Scientist: How does a minibinder cover a surface where exposed hydrophobic side chains and backbone groups lie among charged residues? That is the problem posed by this DNA-binding transcriptional regulator from Moritella.

The target sequence is: MVIPTDPNLIYFRKRIRILNALGPYLREHNCQPTSFYFDCFSVCIDANIESQEREFYGWWLEMNLVDDTFEYQYQFGTYNKAGKWLVTPIPKTLQRDVTKSLNVFYEKLSVCLTEQLNFNLKPSSILAKTLILSAA

The starting binder is: MLEKLKSILEKIKTTKDIEEAKELIKEFMSLAFGNDKEDYQYIQNMSRAMFKEYREEKIDFAEDYIEDLENN

Backbone model:
């Protein structure tokens, strides 16, 4: 056996493993050694149509590691039938459900990063103050 | 557990039944990490196009995970 010669690859694979264990949200093919991307197809807009035509309200979250701190940003919107992201408002009747799915994930993420891995987690400076997440 | 995970992964890789593949991914993650299958319910509604990419990502992950278990 020859161990990998790139320590960043070693840390990357272990972090992918840990983050994938938090739930279904990690998109491994969109991650890099210091940048991790998650998304969630939170609420199906119309489940009565054929699956190939279905669209979802949801979110993405990206976090970037700088020194010992992950800085996160996120956005709500729509995934169209091709899986492409579109910035759209979430209907008021669904805002609670979509927001809850993100908050549930963020709580797990926060515990994992701060308590298990001893990183800091903070909002990106580009996030509006009203969008800052809390792991109460 | 390792042999069960390998069996599940091989079925994920080979099945042509997309709904079976969705259920098997949920089973894999639940067995490997104790994840709540309810967190994975939304994948049932994914379009074929969305799930194709997701399935490939989870197959790649599962292969790496099993390799790590075998080598440690």

Colleague: Every structure and outcome here comes from computational prediction, with no laboratory measurement. The binder meets the target mainly through helices 3 and 4 and the loop between them. Each design is compared with the reference, the best so far.

Scientist: What do Asp64Asn and Tyr65Phe do in helix 4?

Colleague: The modelled interface improves, and both are kept. Asp64 only grazes target Arg13, whereas Asn64 rests against it and makes a backbone hydrogen bond. Phe65 retains tyrosine's contact with target Arg17, so the hydroxyl seems dispensable. Either mutation could supply the gain.

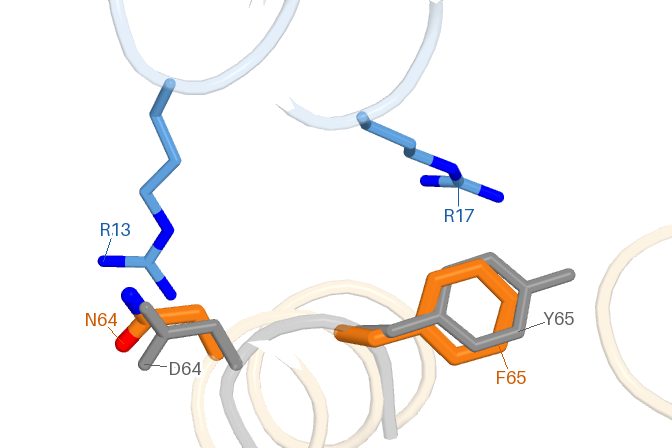
Asp64Asn and Tyr65Phe beside target Arg13 and Arg17, with old side chains gray, new ones orange and target residues blue. Only one of the repeated predictions is pictured each time, with dashes for its possible hydrogen bonds; the text goes by what most predictions agree on, which may be fewer bonds.

Scientist: And Ala49Gly with Lys58Glu, in the same helix?

Colleague: That design ranks far worse, with no reliable pose. In the reference, Ala49 touches target Ala82, while Lys58 pairs with target Glu28 and hydrogen-bonds to target Asn20 and the Leu26 backbone. Glutamate may repel Glu28, and glycine may loosen the helix.

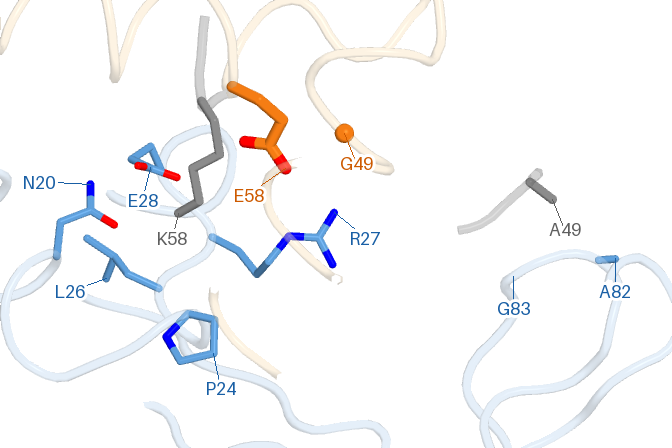
Ala49Gly and Lys58Glu overlaid on the earlier pose, near target Asn20, Leu26, Glu28 and Ala82.

Scientist: What about Tyr42Asn and Gln44Ser in helix 3?

Colleague: This ranks better and becomes the reference. Tyr42 lies against target Pro24, Tyr25, Cys40 and Phe41, a patch that Asn42 hardly reaches. Position 44 has no stable contact either way. Binder Glu53 and Glu57 gain contacts with target His29 and Glu28, respectively, so helix 4 may settle more closely.

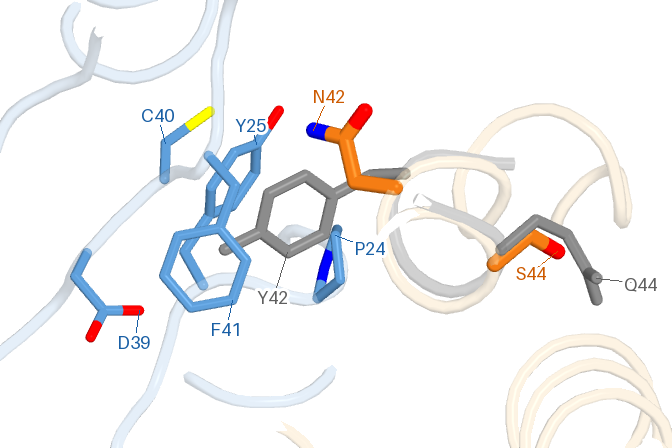
Tyr42Asn and Gln44Ser with target Pro24, Tyr25, Cys40 and Phe41.

Scientist: How does Glu57Lys fare, in helix 4?

Colleague: It is predicted to bind far worse. Glu57 lies along target Arg27, Glu28 and His29, forming a salt bridge with Arg27. Lysine keeps only the His29 contact, and nearby hydrogen bonds disappear. Pairing with Arg27 apparently outweighs the cost of an acid near Glu28.

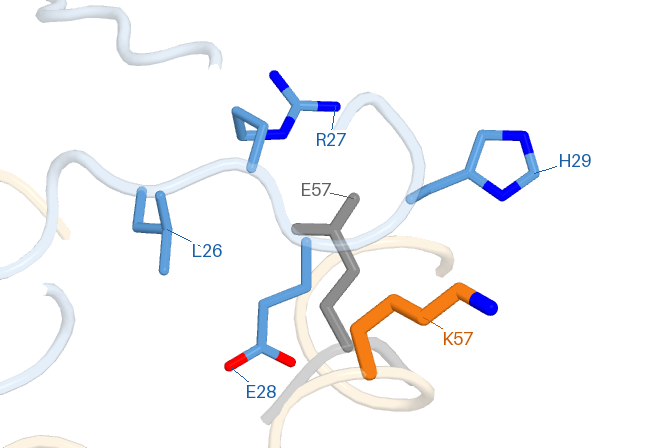
Glu57Lys beside target Arg27, Glu28 and His29.

Scientist: Suppose Glu57Lys comes with Met50Ser, early in that helix?

Colleague: The design ranks far worse and cannot be placed confidently. Besides giving up the salt bridge, it removes the methionine covering target Phe41 and Phe56. Small, polar serine probably suits those rings poorly, but Glu57Lys is already damaging alone.

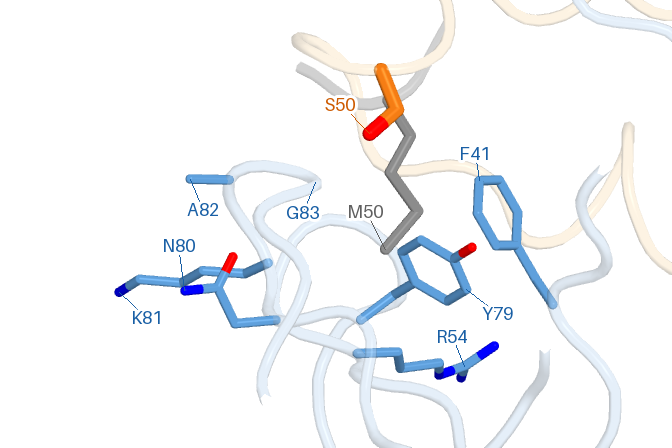
Met50Ser overlaid on the earlier pose, near target Phe41, Tyr79 and Gly83.

Scientist: What of Ile43Val in helix 3, with the reversal Asn64Asp?

Colleague: The modelled interface deteriorates. The shorter valine nearly loses isoleucine's contact with target Pro24. Asp64 keeps its contacts with target Arg13 and adds a salt bridge. Lost packing may outweigh that new charge pair, though the mutations aren't separated.

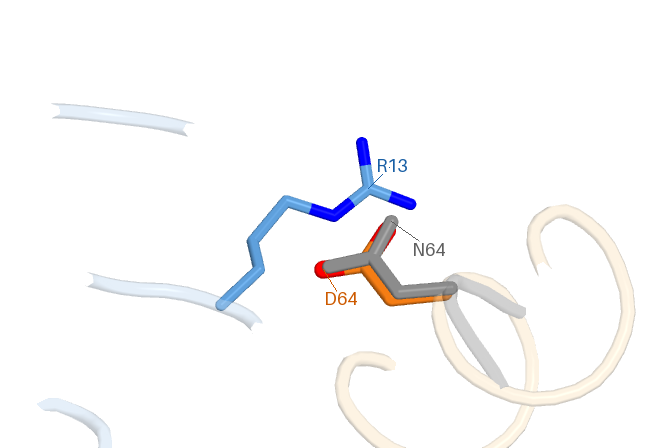
Asn64Asp beside target Arg13.

Scientist: And Asn35Val, in the loop before helix 3?

Colleague: It is predicted to bind better and is carried forward. Asn35 hydrogen-bonds to the backbone of target Ala21, while valine has no lasting target contact. Binder Tyr40 gains a hydrogen bond to the backbone of target Asn20, so the benefit may be indirect.

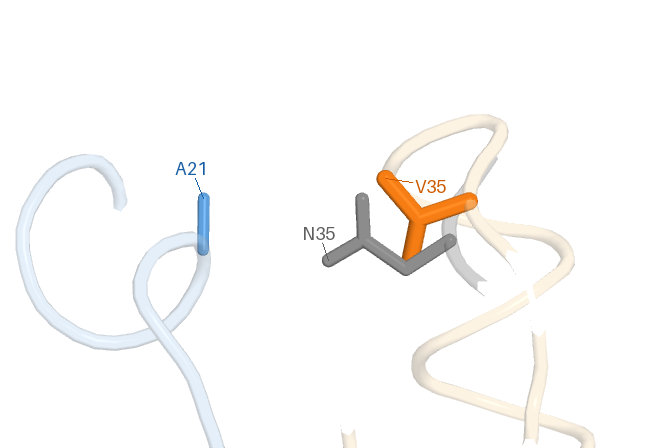
Asn35Val near target Ala21.

Scientist: What happens with Met46Leu, in the loop after helix 3, plus Glu57Tyr?

Colleague: The pair ranks far worse, leaving the pose uncertain. Neutral tyrosine cannot replace the salt bridge to target Arg27, and branched leucine may fit target Phe41 less well than flexible methionine does.

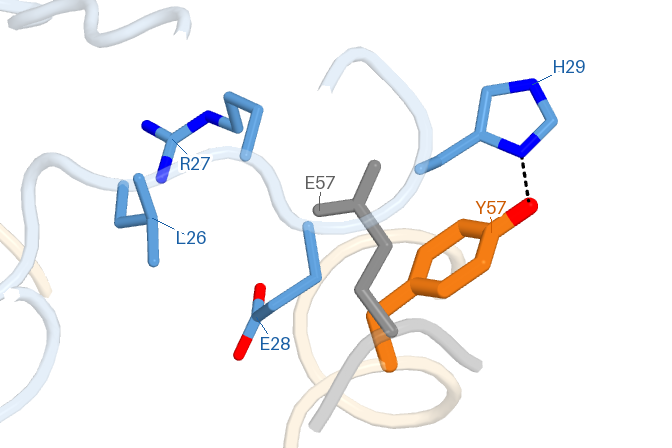
Glu57Tyr with target Arg27, Glu28 and His29.

Scientist: How about Tyr40Met in helix 3 and Glu53Ala in helix 4?

Colleague: The modelled interface deteriorates sharply. Tyr40 covers target Gly23 and Pro24 and bonds to the Asn20 backbone, whereas methionine merely brushes Pro24. Alanine loses Glu53's hydrogen bond to target His29. Both mutations sacrifice packing and a polar contact, so either could be responsible.

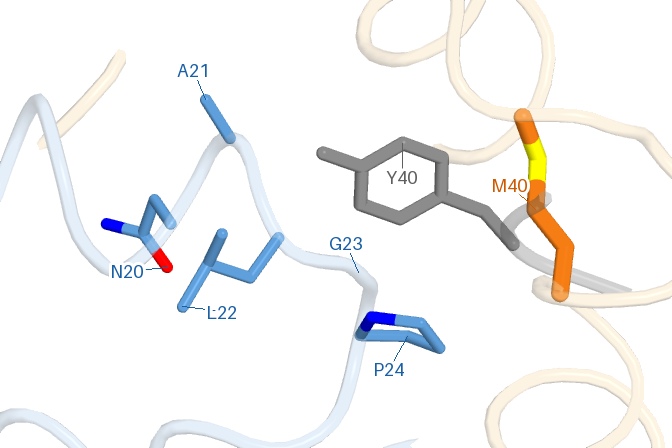
Tyr40Met beside target Asn20, Gly23 and Pro24.

Scientist: And Met50Phe with Phe61Leu, both in helix 4?

Colleague: That ranks worse. Phe50 keeps methionine's contacts with target Phe41 and Gly83 and also reaches target Arg27 and Asp39. Leu61 still touches target Arg17 and Asn20. However, binder Phe33 and Ile43 lose packing, suggesting that the altered bulk disturbs the fit elsewhere.

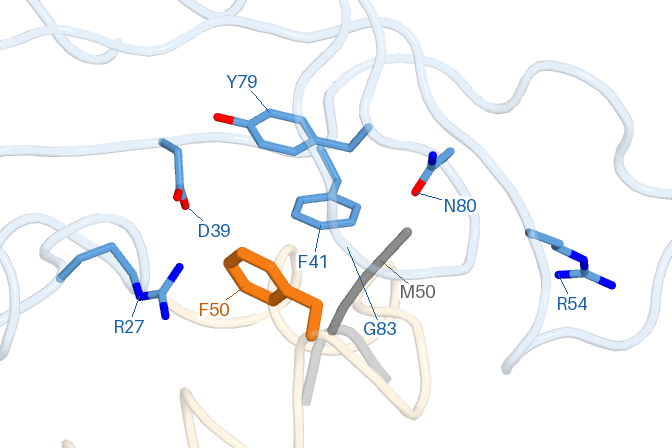
Met50Phe among target Arg27, Asp39, Phe41 and Gly83.

Scientist: What follows from Tyr40Val and, in helix 4, Tyr54His?

Colleague: The design is predicted to bind worse. Valine loses the hydrogen bond to target Asn20 and scarcely reaches Pro24. His54 trades tyrosine's packing and backbone bond at target Pro24 for hydrogen bonds to target Arg27 and Asp39. Uncovering that proline plausibly costs more than the new bonds return.

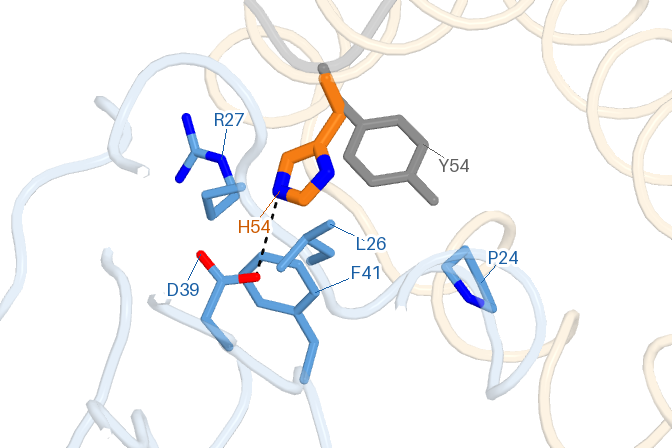
Tyr54His near target Pro24, Arg27 and Asp39.

Scientist: What about Glu57Val with Glu67Asp, farther along helix 4?

Colleague: It ranks far worse, without a trustworthy pose. Valine cannot pair with target Arg27. Aspartate keeps the charge of Glu67, which forms a salt bridge with target Arg13, but may lack the reach.

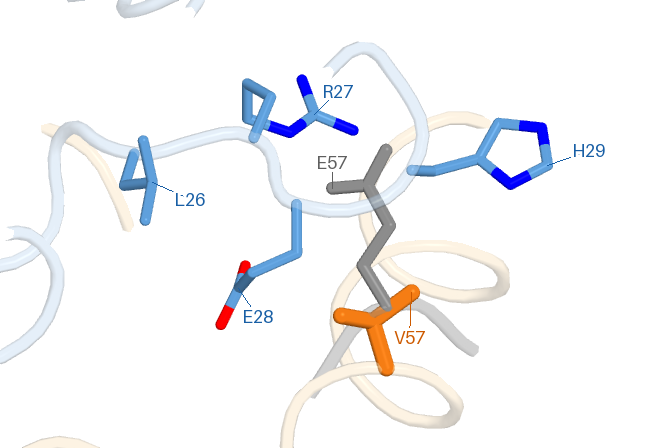
Glu57Val with target Arg27, Glu28 and His29.

Scientist: And Asn45Phe, at the end of helix 3, with Met50Pro?

Colleague: Here the modelled interface deteriorates greatly. Phe45 still touches target Phe56 but loses asparagine's bond to the target Phe41 backbone. Pro50 contacts target Tyr79 and Gly83 and leaves Phe41. Proline may also distort the adjoining loop, where binder Ser47 loses its bond to the target Lys81 backbone.

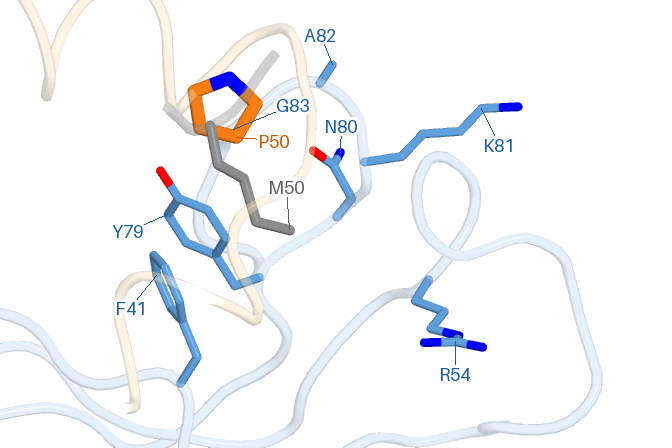
Met50Pro near target Phe41, Tyr79, Lys81 and Gly83.

Scientist: What does Glu57His do alone?

Colleague: It ranks worse. Histidine stays against target Arg27 and His29 and hydrogen-bonds to the backbone of Glu28 and His29, but the salt bridge is gone. Those bonds may explain why it costs less than lysine.

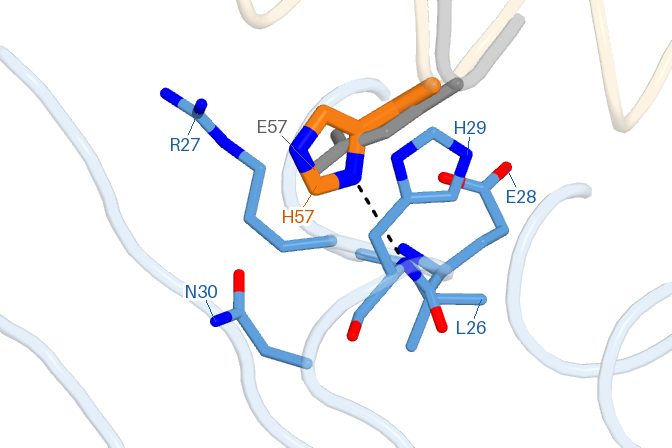
Glu57His beside target Arg27, Glu28 and His29.

Scientist: And Phe61Arg?

Colleague: It is predicted to bind far worse, and the pose changes. Phe61 rests on target Arg17 and Asn20, while Arg61 only skims target Pro24. A positive charge beside Arg17 is probably unwelcome.

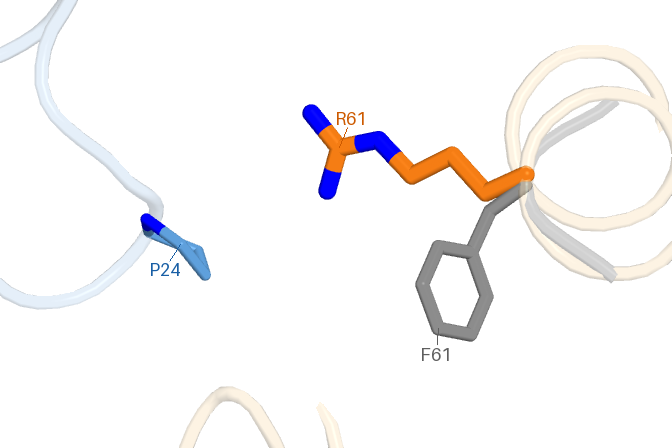
Phe61Arg near target Pro24, with the old binder overlaid on the new pose.

Scientist: How does Asn42Pro fare, in helix 3?

Colleague: The modelled interface deteriorates. In the current reference, Asn42 hydrogen-bonds to the backbone of target Phe41. Proline touches target Pro24 instead, cannot donate a hydrogen bond, and may strain the helix.

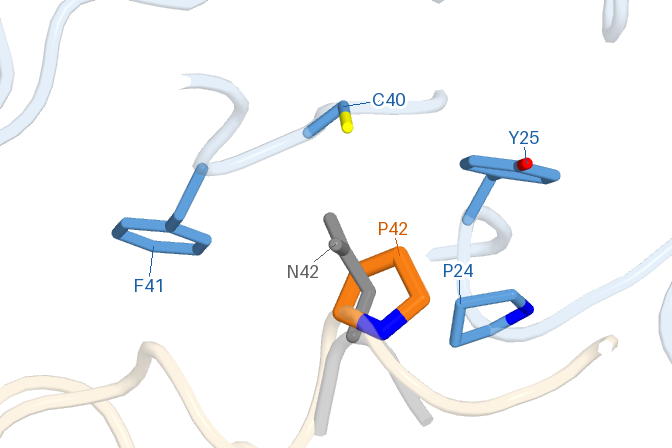
Asn42Pro beside target Pro24 and Phe41.

Scientist: Which design is best overall?

Colleague: The one carrying Asn35Val, Tyr42Asn, Gln44Ser, Asp64Asn and Tyr65Phe. It ranks far better than the start, with a confidently predicted interface.

Its sequence is: MLEKLKSILEKIKTTKDIEEAKELIKEFMSLAFGVDKEDYQNISNMSRAMFKEYREEKIDFAENFIEDLENN

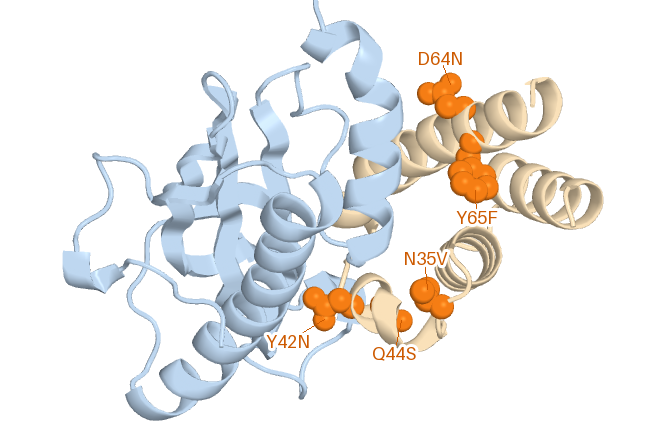
The final complex, with the target pale blue, the binder pale orange and the mutated side chains as orange spheres.

Scientist: So what does this target want from a binder?

Colleague: Single mutations give the clearest lessons. The predictions favor glutamate at binder position 57 for target Arg27, phenylalanine over arginine at 61 beside target Arg17, asparagine over proline at 42 for the target backbone, and valine over asparagine at loop position 35.

Paired mutations suggest, less firmly, keeping binder Tyr40, Ile43 and Tyr54 around target Pro24, and flexible, hydrophobic Met46 and Met50 against target Phe41. They also favor the binder's polar Asn45, Glu53 and Lys58, facing the target's Phe41 backbone, His29 and Glu28, respectively. The predictions disfavor charge reversal at 57 and probably 58, proline in the contacting helices, and new polar contacts bought at the expense of existing packing.